The target is a transposase IS200-like domain-containing protein from Candidatus Buchananbacteria: MANKKDPHRPPHLLRDETYYFITSRTLDGPRYFNSPEKKKMLIEIINKALKKCNFSCQNWVVLDNHYQLIIYVKESKNLGDFIKSINGASARMVNKIDKVKGRKIWYQYWDKCLEGESDFWTHVNYNHYNPVKHGYVNKMEDYEFSSYREYLKRYGKEFMDEYFEIYPVRLVGFDD

The starting binder is a nanobody, numbered sequentially rather than by an antibody scheme: EVQLVESGGGLVQAGGSLRLSCVASGINFYPSIMAWYRQPPGNERDWVATIGVRIKQYADSVKGRFTVSRDNAKNTLYLQMNSLEPEDTATYYCWDAFYRIWGQGTLVTVSS

In silico complex, binder last:
Amino acid sequence: MANKKDPHRPPHLLRDETYYFITSRTLDGPRYFNSPEKKKMLIEIINKALKKCNFSCQNWVVLDNHYQLIIYVKESKNLGDFIKSINGASARMVNKIDKVKGRKIWYQYWDKCLEGESDFWTHVNYNHYNPVKHGYVNKMEDYEFSSYREYLKRYGKEFMDEYFEIYPVRLVGFDD
Amino acid sequence: EVQLVESGGGLVQAGGSLRLSCVASGINFYPSIMAWYRQPPGNERDWVATIGVRIKQYADSVKGRFTVSRDNAKNTLYLQMNSLEPEDTATYYCWDAFYRIWGQGTLVTVSS
Repeated sequence: MANKKDPHRPPHLLRDETYYFITSRTLDGPRYFNSPEKKKMLIEIINKALKKCNFSCQNWVVLDNHYQLIIYVKESKNLGDFIKSINGASARMVNKIDKVKGRKIWYQYWDKCLEGESDFWTHVNYNHYNPVKHGYVNKMEDYEFSSYREYLKRYGKEFMDEYFEIYPVRLVGFDD
Repeated sequence: EVQLVESGGGLVQAGGSLRLSCVASGINFYPSIMAWYRQPPGNERDWVATIGVRIKQYADSVKGRFTVSRDNAKNTLYLQMNSLEPEDTATYYCWDAFYRIWGQGTLVTVSS
């Protein structure tokens, strides 16, 4: 898949040791990752890339036709290679599973450096709500392929509801 | 560099009170989820209390006796500990959910 330059980064943006929001979508929206097995494969590929780049993932969601991450980026120079490795490996594997050759899977990706804790929590809520927004489930806790259940276990529902109220997803200036 | 520094520990008699502080430097943690944990001698760290923007939660063992609060202007998290019992003896740590970091701890010893 051809990789595109980040067209929306501010001129002074590349920052180390901070959080980035990442979204990557399939070309024209097909639901190539439409089974639990394919989603688990994609998650394993993401985890390998995180380890290789010495990044950590704070928040995530994997849907049938896109994934979204919040990651701690130690060295921002590695961010392009991180995304390329995920998209390359997952495209090869899903095409192998589907017994298809030459199929282009990924279209493009975006990254955004998050500005402070308010921006972080707004995007956490955005990722967790995404399966509800797109009609996969009626409640965030019913979706297996996001970090929401991990957050519920760690913080409890009362805190998660408070933060969802305070940092509503409509504050994200990004529509997927 | 982000750091959390706890203070206010010490020796206190059963039934007494202490107020712990956790000063954060290199961050603005409001509104962040923060927590207190404690590690009794020879044991694992146990959760004590968590504070969000408005909501506070407490472990059953401290509910009614401990109060978590914060002063965002001072980047400081507090734990007010009342009606202390010998079982409260532990090293107390603060935790920041955004940076996922611990302080170095402050020792509380409650004598009978």

The target site is mostly helical, mixing aromatics (Phe120, Trp121, Tyr155, Phe159, Tyr163) with charges (Glu117, Arg154, Glu158, Glu162), while strands contribute Tyr19 and Tyr72. All structures and binding outcomes here are computed, not measured. Each trial edits the best binder so far, the template, which initially has no reliable pose.

## Trial 1

Q: With methionine in place of Ile33 (CDR1) and aspartate in place of both Phe98 and Arg100 (CDR3), would predicted binding stay the same?

A: No, it would decrease. Neither design docks convincingly, so contacts cannot explain why.

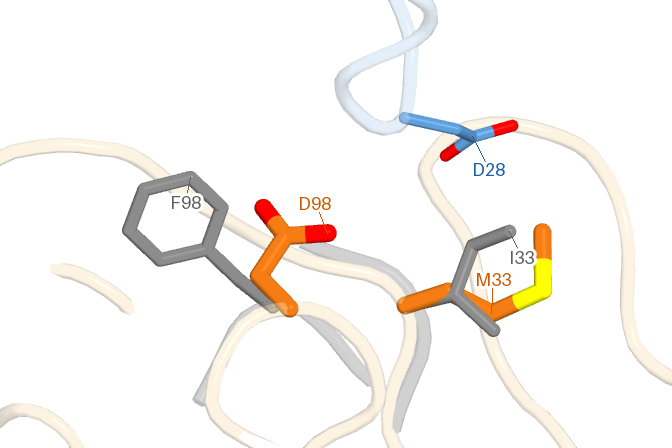
Met33 and Asp98 with target Asp28, the old binder overlaid on the new pose; old side chains are gray, new ones orange and target residues blue. These views use one predicted model apiece and draw its polar contacts as dashes; the discussion ignores those that don't recur across predictions.

## Trial 2

Q: Does glycine in place of both Ser32 and Ile33 improve recognition?

A: No, predicted recognition worsens. Glycines may loosen CDR1, but there is still no trustworthy pose to check.

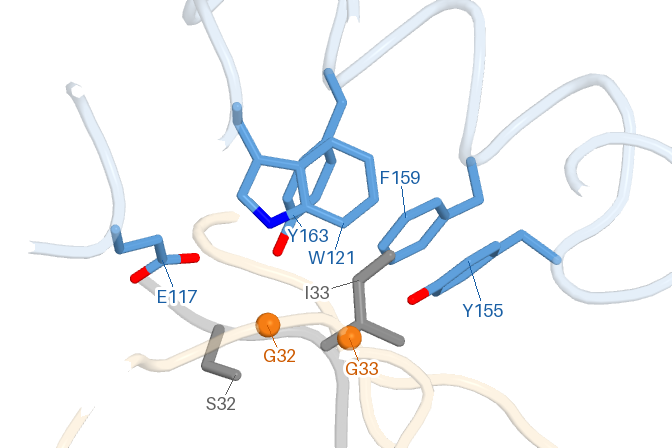
Gly32 and Gly33 with target Glu117, Trp121 and Phe159.

## Trial 3

Q: Should threonine in place of Ile55 (CDR2), with glutamate in place of Ala97 (CDR3), bind worse than the template?

A: No, it is predicted to bind better, and a credible pose appears. Thr55 rests against the target's Glu158 and Phe159 and hydrogen-bonds to Glu162 through backbone and side chain. Glu97 forms a salt bridge with target Arg154 and a hydrogen bond with Tyr155. Both supply polar groups their predecessors lacked, so either could be responsible. This becomes the template.

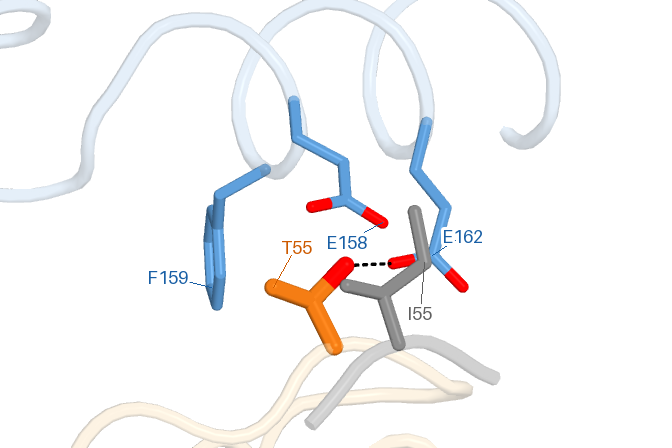
Thr55 with target Glu158, Phe159 and Glu162.

## Trial 4

Q: Would glutamate in place of Gly52 and phenylalanine in place of Arg54 beat the template?

A: Probably not; predicted binding falls far short, and the pose becomes unreliable. In the template, Gly52 grazes the target's Phe159 and Tyr163, where glutamate may not fit. Phenylalanine also cannot reproduce Arg54's salt bridge to target Glu162.

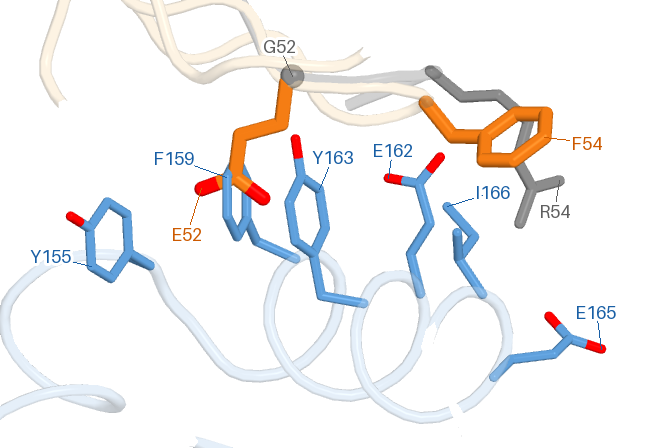
Glu52 and Phe54 overlaid on the earlier pose, with target Phe159, Glu162 and Tyr163.

## Trial 5

Q: With glutamate in place of Pro31 and valine in place of Ile33, would predicted binding stay the same?

A: No, it would increase. Pro31 lies against target Tyr167, which Glu31 only brushes. Val33 keeps isoleucine's backbone hydrogen bond to target Glu117 and its packing on Trp121, Phe159 and Tyr163, but loses Tyr155. Binder Asp96 also ends up near the like-charged Glu117. These contacts do not explain the gain, but both edits carry forward.

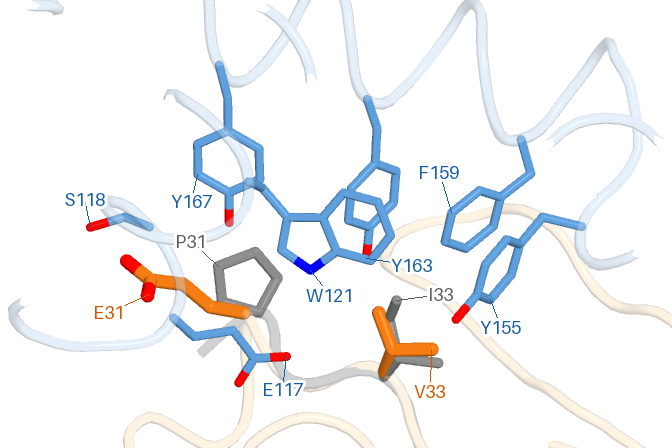
Glu31 and Val33 with target Glu117, Trp121 and Tyr167.

## Trial 6

Q: Does glutamate in place of Val33, with lysine in place of Glu97, improve recognition?

A: No, predicted recognition worsens sharply, leaving no dependable pose. Lysine would put a positive charge beside target Arg154, plausibly turning attraction into repulsion. Position 33 also gains a charge, and this trial cannot separate the effects.

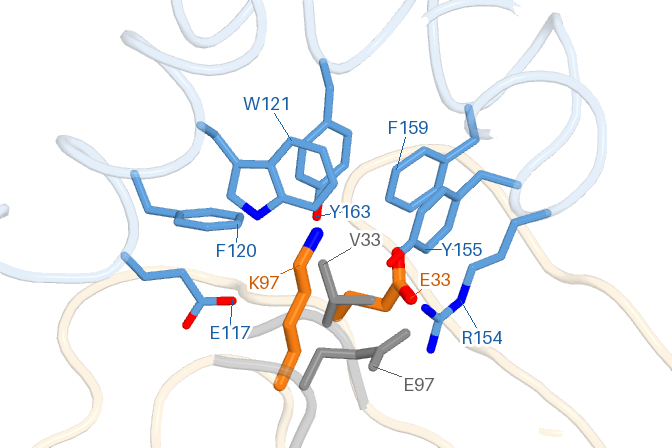
Glu33 and Lys97 overlaid on the earlier pose, with target Glu117 and Arg154.

## Trial 7

Q: Should valine in place of Gln57 (CDR2) bind worse than the template?

A: No, the model has it binding better. Glutamine touches target Tyr155 and hydrogen-bonds to its backbone. Valine gives up that bond but packs against both Tyr155 and Phe159, and binder Thr50 now meets Tyr155 too. This aromatic patch seems to prefer a compact hydrophobic neighbor. Val57 joins the template.

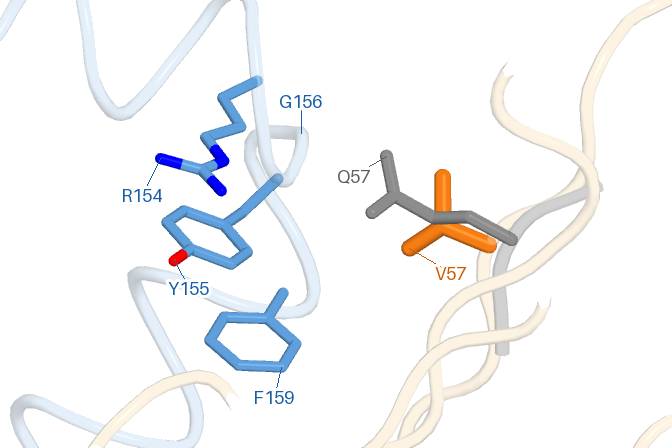
Val57 with target Tyr155 and Phe159.

## Trial 8

Q: Would phenylalanine in place of Val33 and aspartate in place of Glu97 beat the template?

A: Probably not; it is predicted to be much worse. Phe33 trades target Tyr163 for Tyr155. Asp97 makes a backbone hydrogen bond to target Tyr19 but loses the Arg154 salt bridge and Tyr155 packing, perhaps because it is too short. New hydrogen bonds from binder Ser32 to target Glu117, and binder Tyr37 to Arg154, apparently do not compensate.

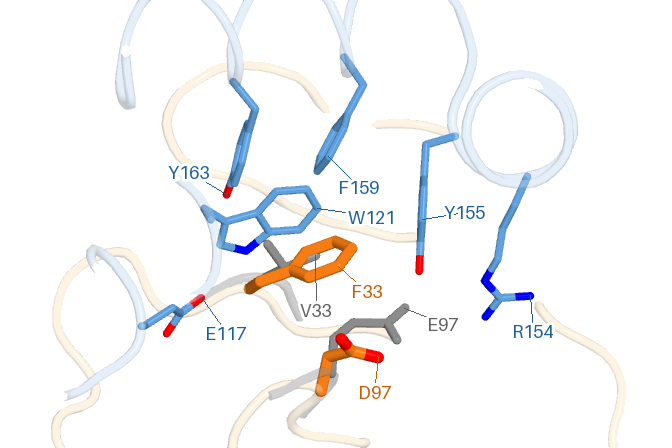
Phe33 and Asp97 with target Trp121, Arg154 and Tyr155.

## Trial 9

Q: With glutamate in place of both Thr55 and Arg100, would predicted binding stay the same?

A: No, it would drop steeply, with no convincing pose. Glu55 would face the target's acidic Glu158 and Glu162, which probably repel it. The other edit removes Arg100, which lies against target Tyr19 and Tyr72 and hydrogen-bonds to Ser56. Either could be costly.

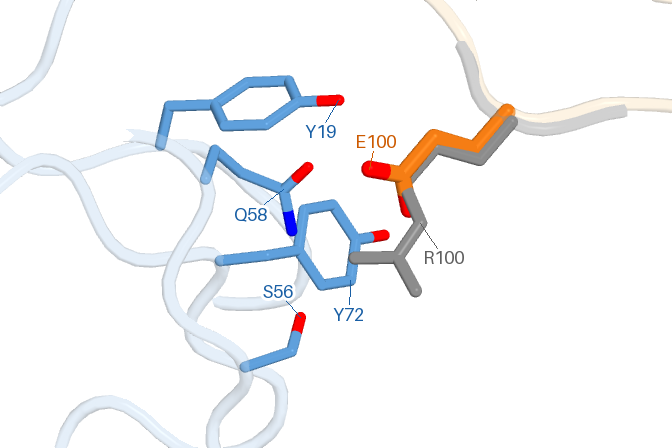
Glu100 overlaid on the earlier pose, with target Tyr19, Ser56 and Tyr72.

## Trial 10

Q: Do isoleucine in place of Thr55, glycine in place of Glu97 and tyrosine in place of Phe98 improve recognition?

A: No, predicted recognition is far worse. Ile55 keeps threonine's packing but no longer hydrogen-bonds to target Glu162. Gly97 gives up target Arg154 and Tyr155 for a backbone bond to Tyr19. Tyr98 preserves phenylalanine's contacts with target Tyr19, Gly116, Glu117 and Phe120, adding a hydrogen bond to the Gly116 backbone. The losses at 55 and 97 are the likelier causes.

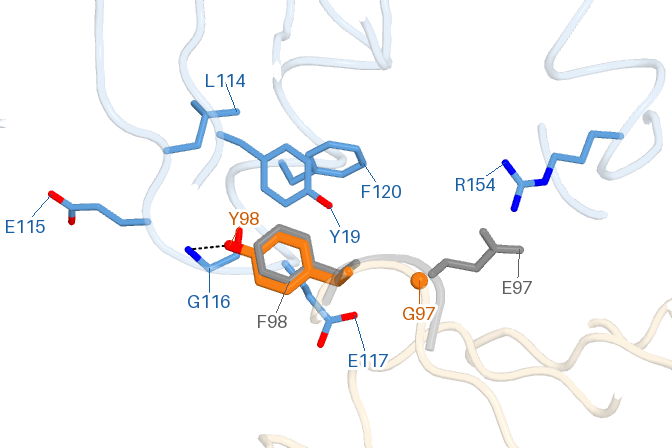
Gly97 and Tyr98 with target Tyr19, Gly116 and Arg154.

## Trial 11

Q: Should alanine in place of Val33, with serine in place of Thr55, bind worse than the template?

A: Yes, it is predicted to be worse. Ser55 retains threonine's contacts. Ala33 keeps the backbone bond to target Glu117 but no longer reaches Trp121, Phe159 or Tyr163, which suggests that the lost packing is to blame.

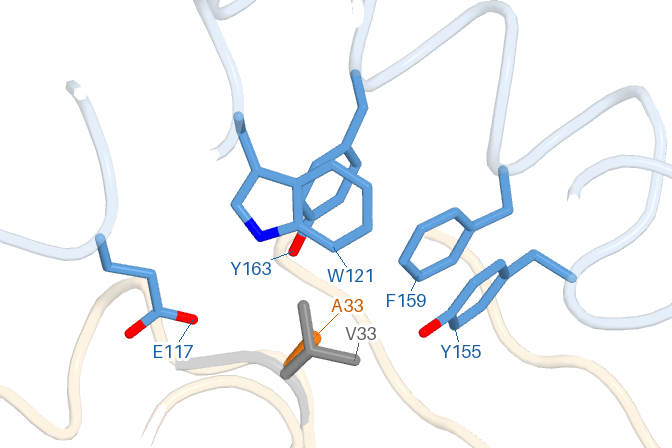
Ala33 with target Glu117, Trp121, Phe159 and Tyr163.

## Trial 12

Q: Would isoleucine in place of Phe29, lysine in place of Tyr30 and arginine in place of Tyr99 beat the template?

A: Most likely, yes, according to the prediction. CDR1 positions 29 and 30 make no lasting target contact before or after. In CDR3, Tyr99 skims target Tyr19, whereas Arg99 skims Glu117. Hydrogen bonds appear from binder Ser32 to target Glu117 and from binder Glu97 to target Tyr155, so the benefit may be indirect. All three edits carry forward.

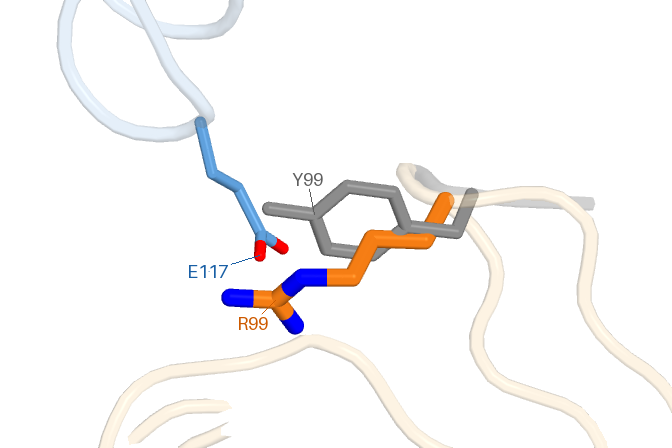
Arg99 with target Glu117.

## Trial 13

Q: With aspartate in place of Ser32 and alanine in place of Gly52, would predicted binding stay the same?

A: No, it would fall a long way. Asp32 replaces a hydrogen bond to target Glu117 with a likely repulsion. Ala52 presses on target Phe159 and Tyr163, which glycine only grazes, and may displace CDR2: binder Arg54 switches its salt bridge from target Glu162 to Glu165, and binder Val57 loses Phe159.

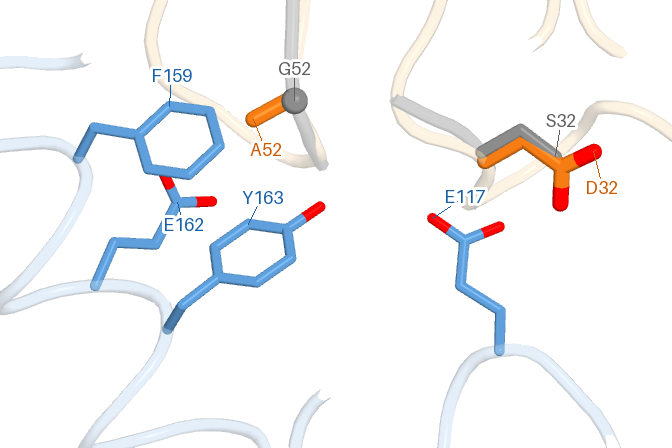
Asp32 and Ala52 with target Glu117, Phe159 and Tyr163.

## Trial 14

Q: Does asparagine in place of Arg54 improve recognition?

A: No; predicted recognition is about the same, and the template stays. Asn54 keeps the packing and backbone bond to target Glu162 and swaps the salt bridge for a hydrogen bond, while binder Thr50 slips off target Tyr155. A positive charge seems dispensable here.

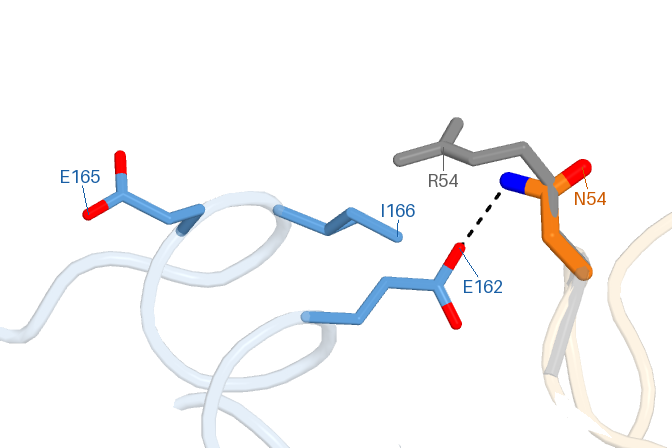
Asn54 with target Glu162, Glu165 and Ile166.

## Trial 15

Q: Should glutamate in place of Val33 bind worse than the template?

A: No, predicted binding is about even, and Val33 stays. Glu33 keeps the backbone bond to target Glu117 and packing on Phe159, loses Trp121 and Tyr163, and gains a salt bridge with Arg154 and a hydrogen bond and packing with Tyr155. These may offset its like charge near Glu117 and the contacts lost by binder Ser32, Thr50 and Glu97. This points to Lys97 as the main problem in trial 6, although that template differed.

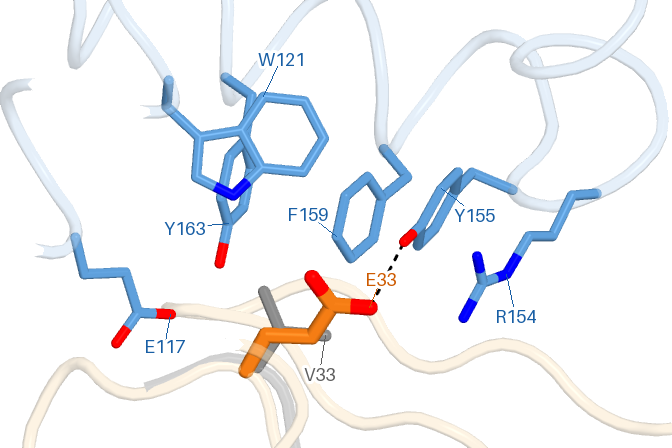
Glu33 with target Glu117, Arg154 and Tyr155.

## What the target wants

The best design comes from trial 12, with a confidently modelled interface and far better predicted binding than the start: EVQLVESGGGLVQAGGSLRLSCVASGINIKESVMAWYRQPPGNERDWVATIGVRTKVYADSVKGRFTVSRDNAKNTLYLQMNSLEPEDTATYYCWDEFRRIWGQGTLVTVSS

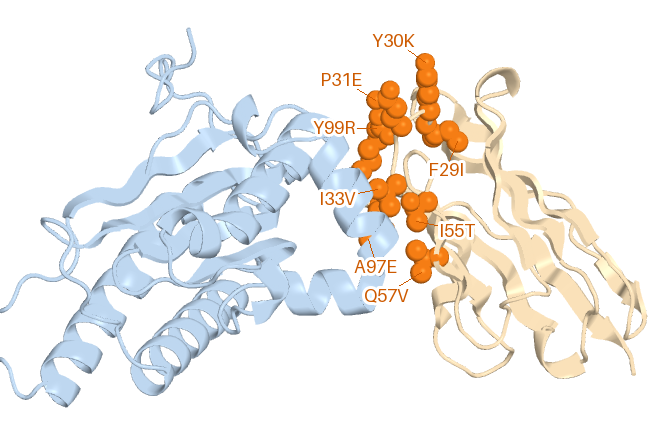
The final complex, target pale blue and binder pale orange, with side chains that differ from the start as orange spheres.

The predictions favor compact hydrophobic side chains, Val33 and Val57, against the target's helical aromatics. Glutamate also serves at 33, apparently by reaching target Arg154, while alanine looks too small. Binder Val53 adds packing on target Tyr163 and Ile166, and the ring of binder Phe98 sits against target Tyr19 and Phe120.

Around that core, they favor glutamate at 97 for target Arg154, serine at 32 for Glu117, and threonine at 55 with arginine or asparagine at 54 for Glu162.

They argue against acids at binder positions 32, 55 and 100, anything larger than glycine at 52, and shortening Glu97 or reversing its charge. Each warning comes from combined edits, so individual blame remains an inference.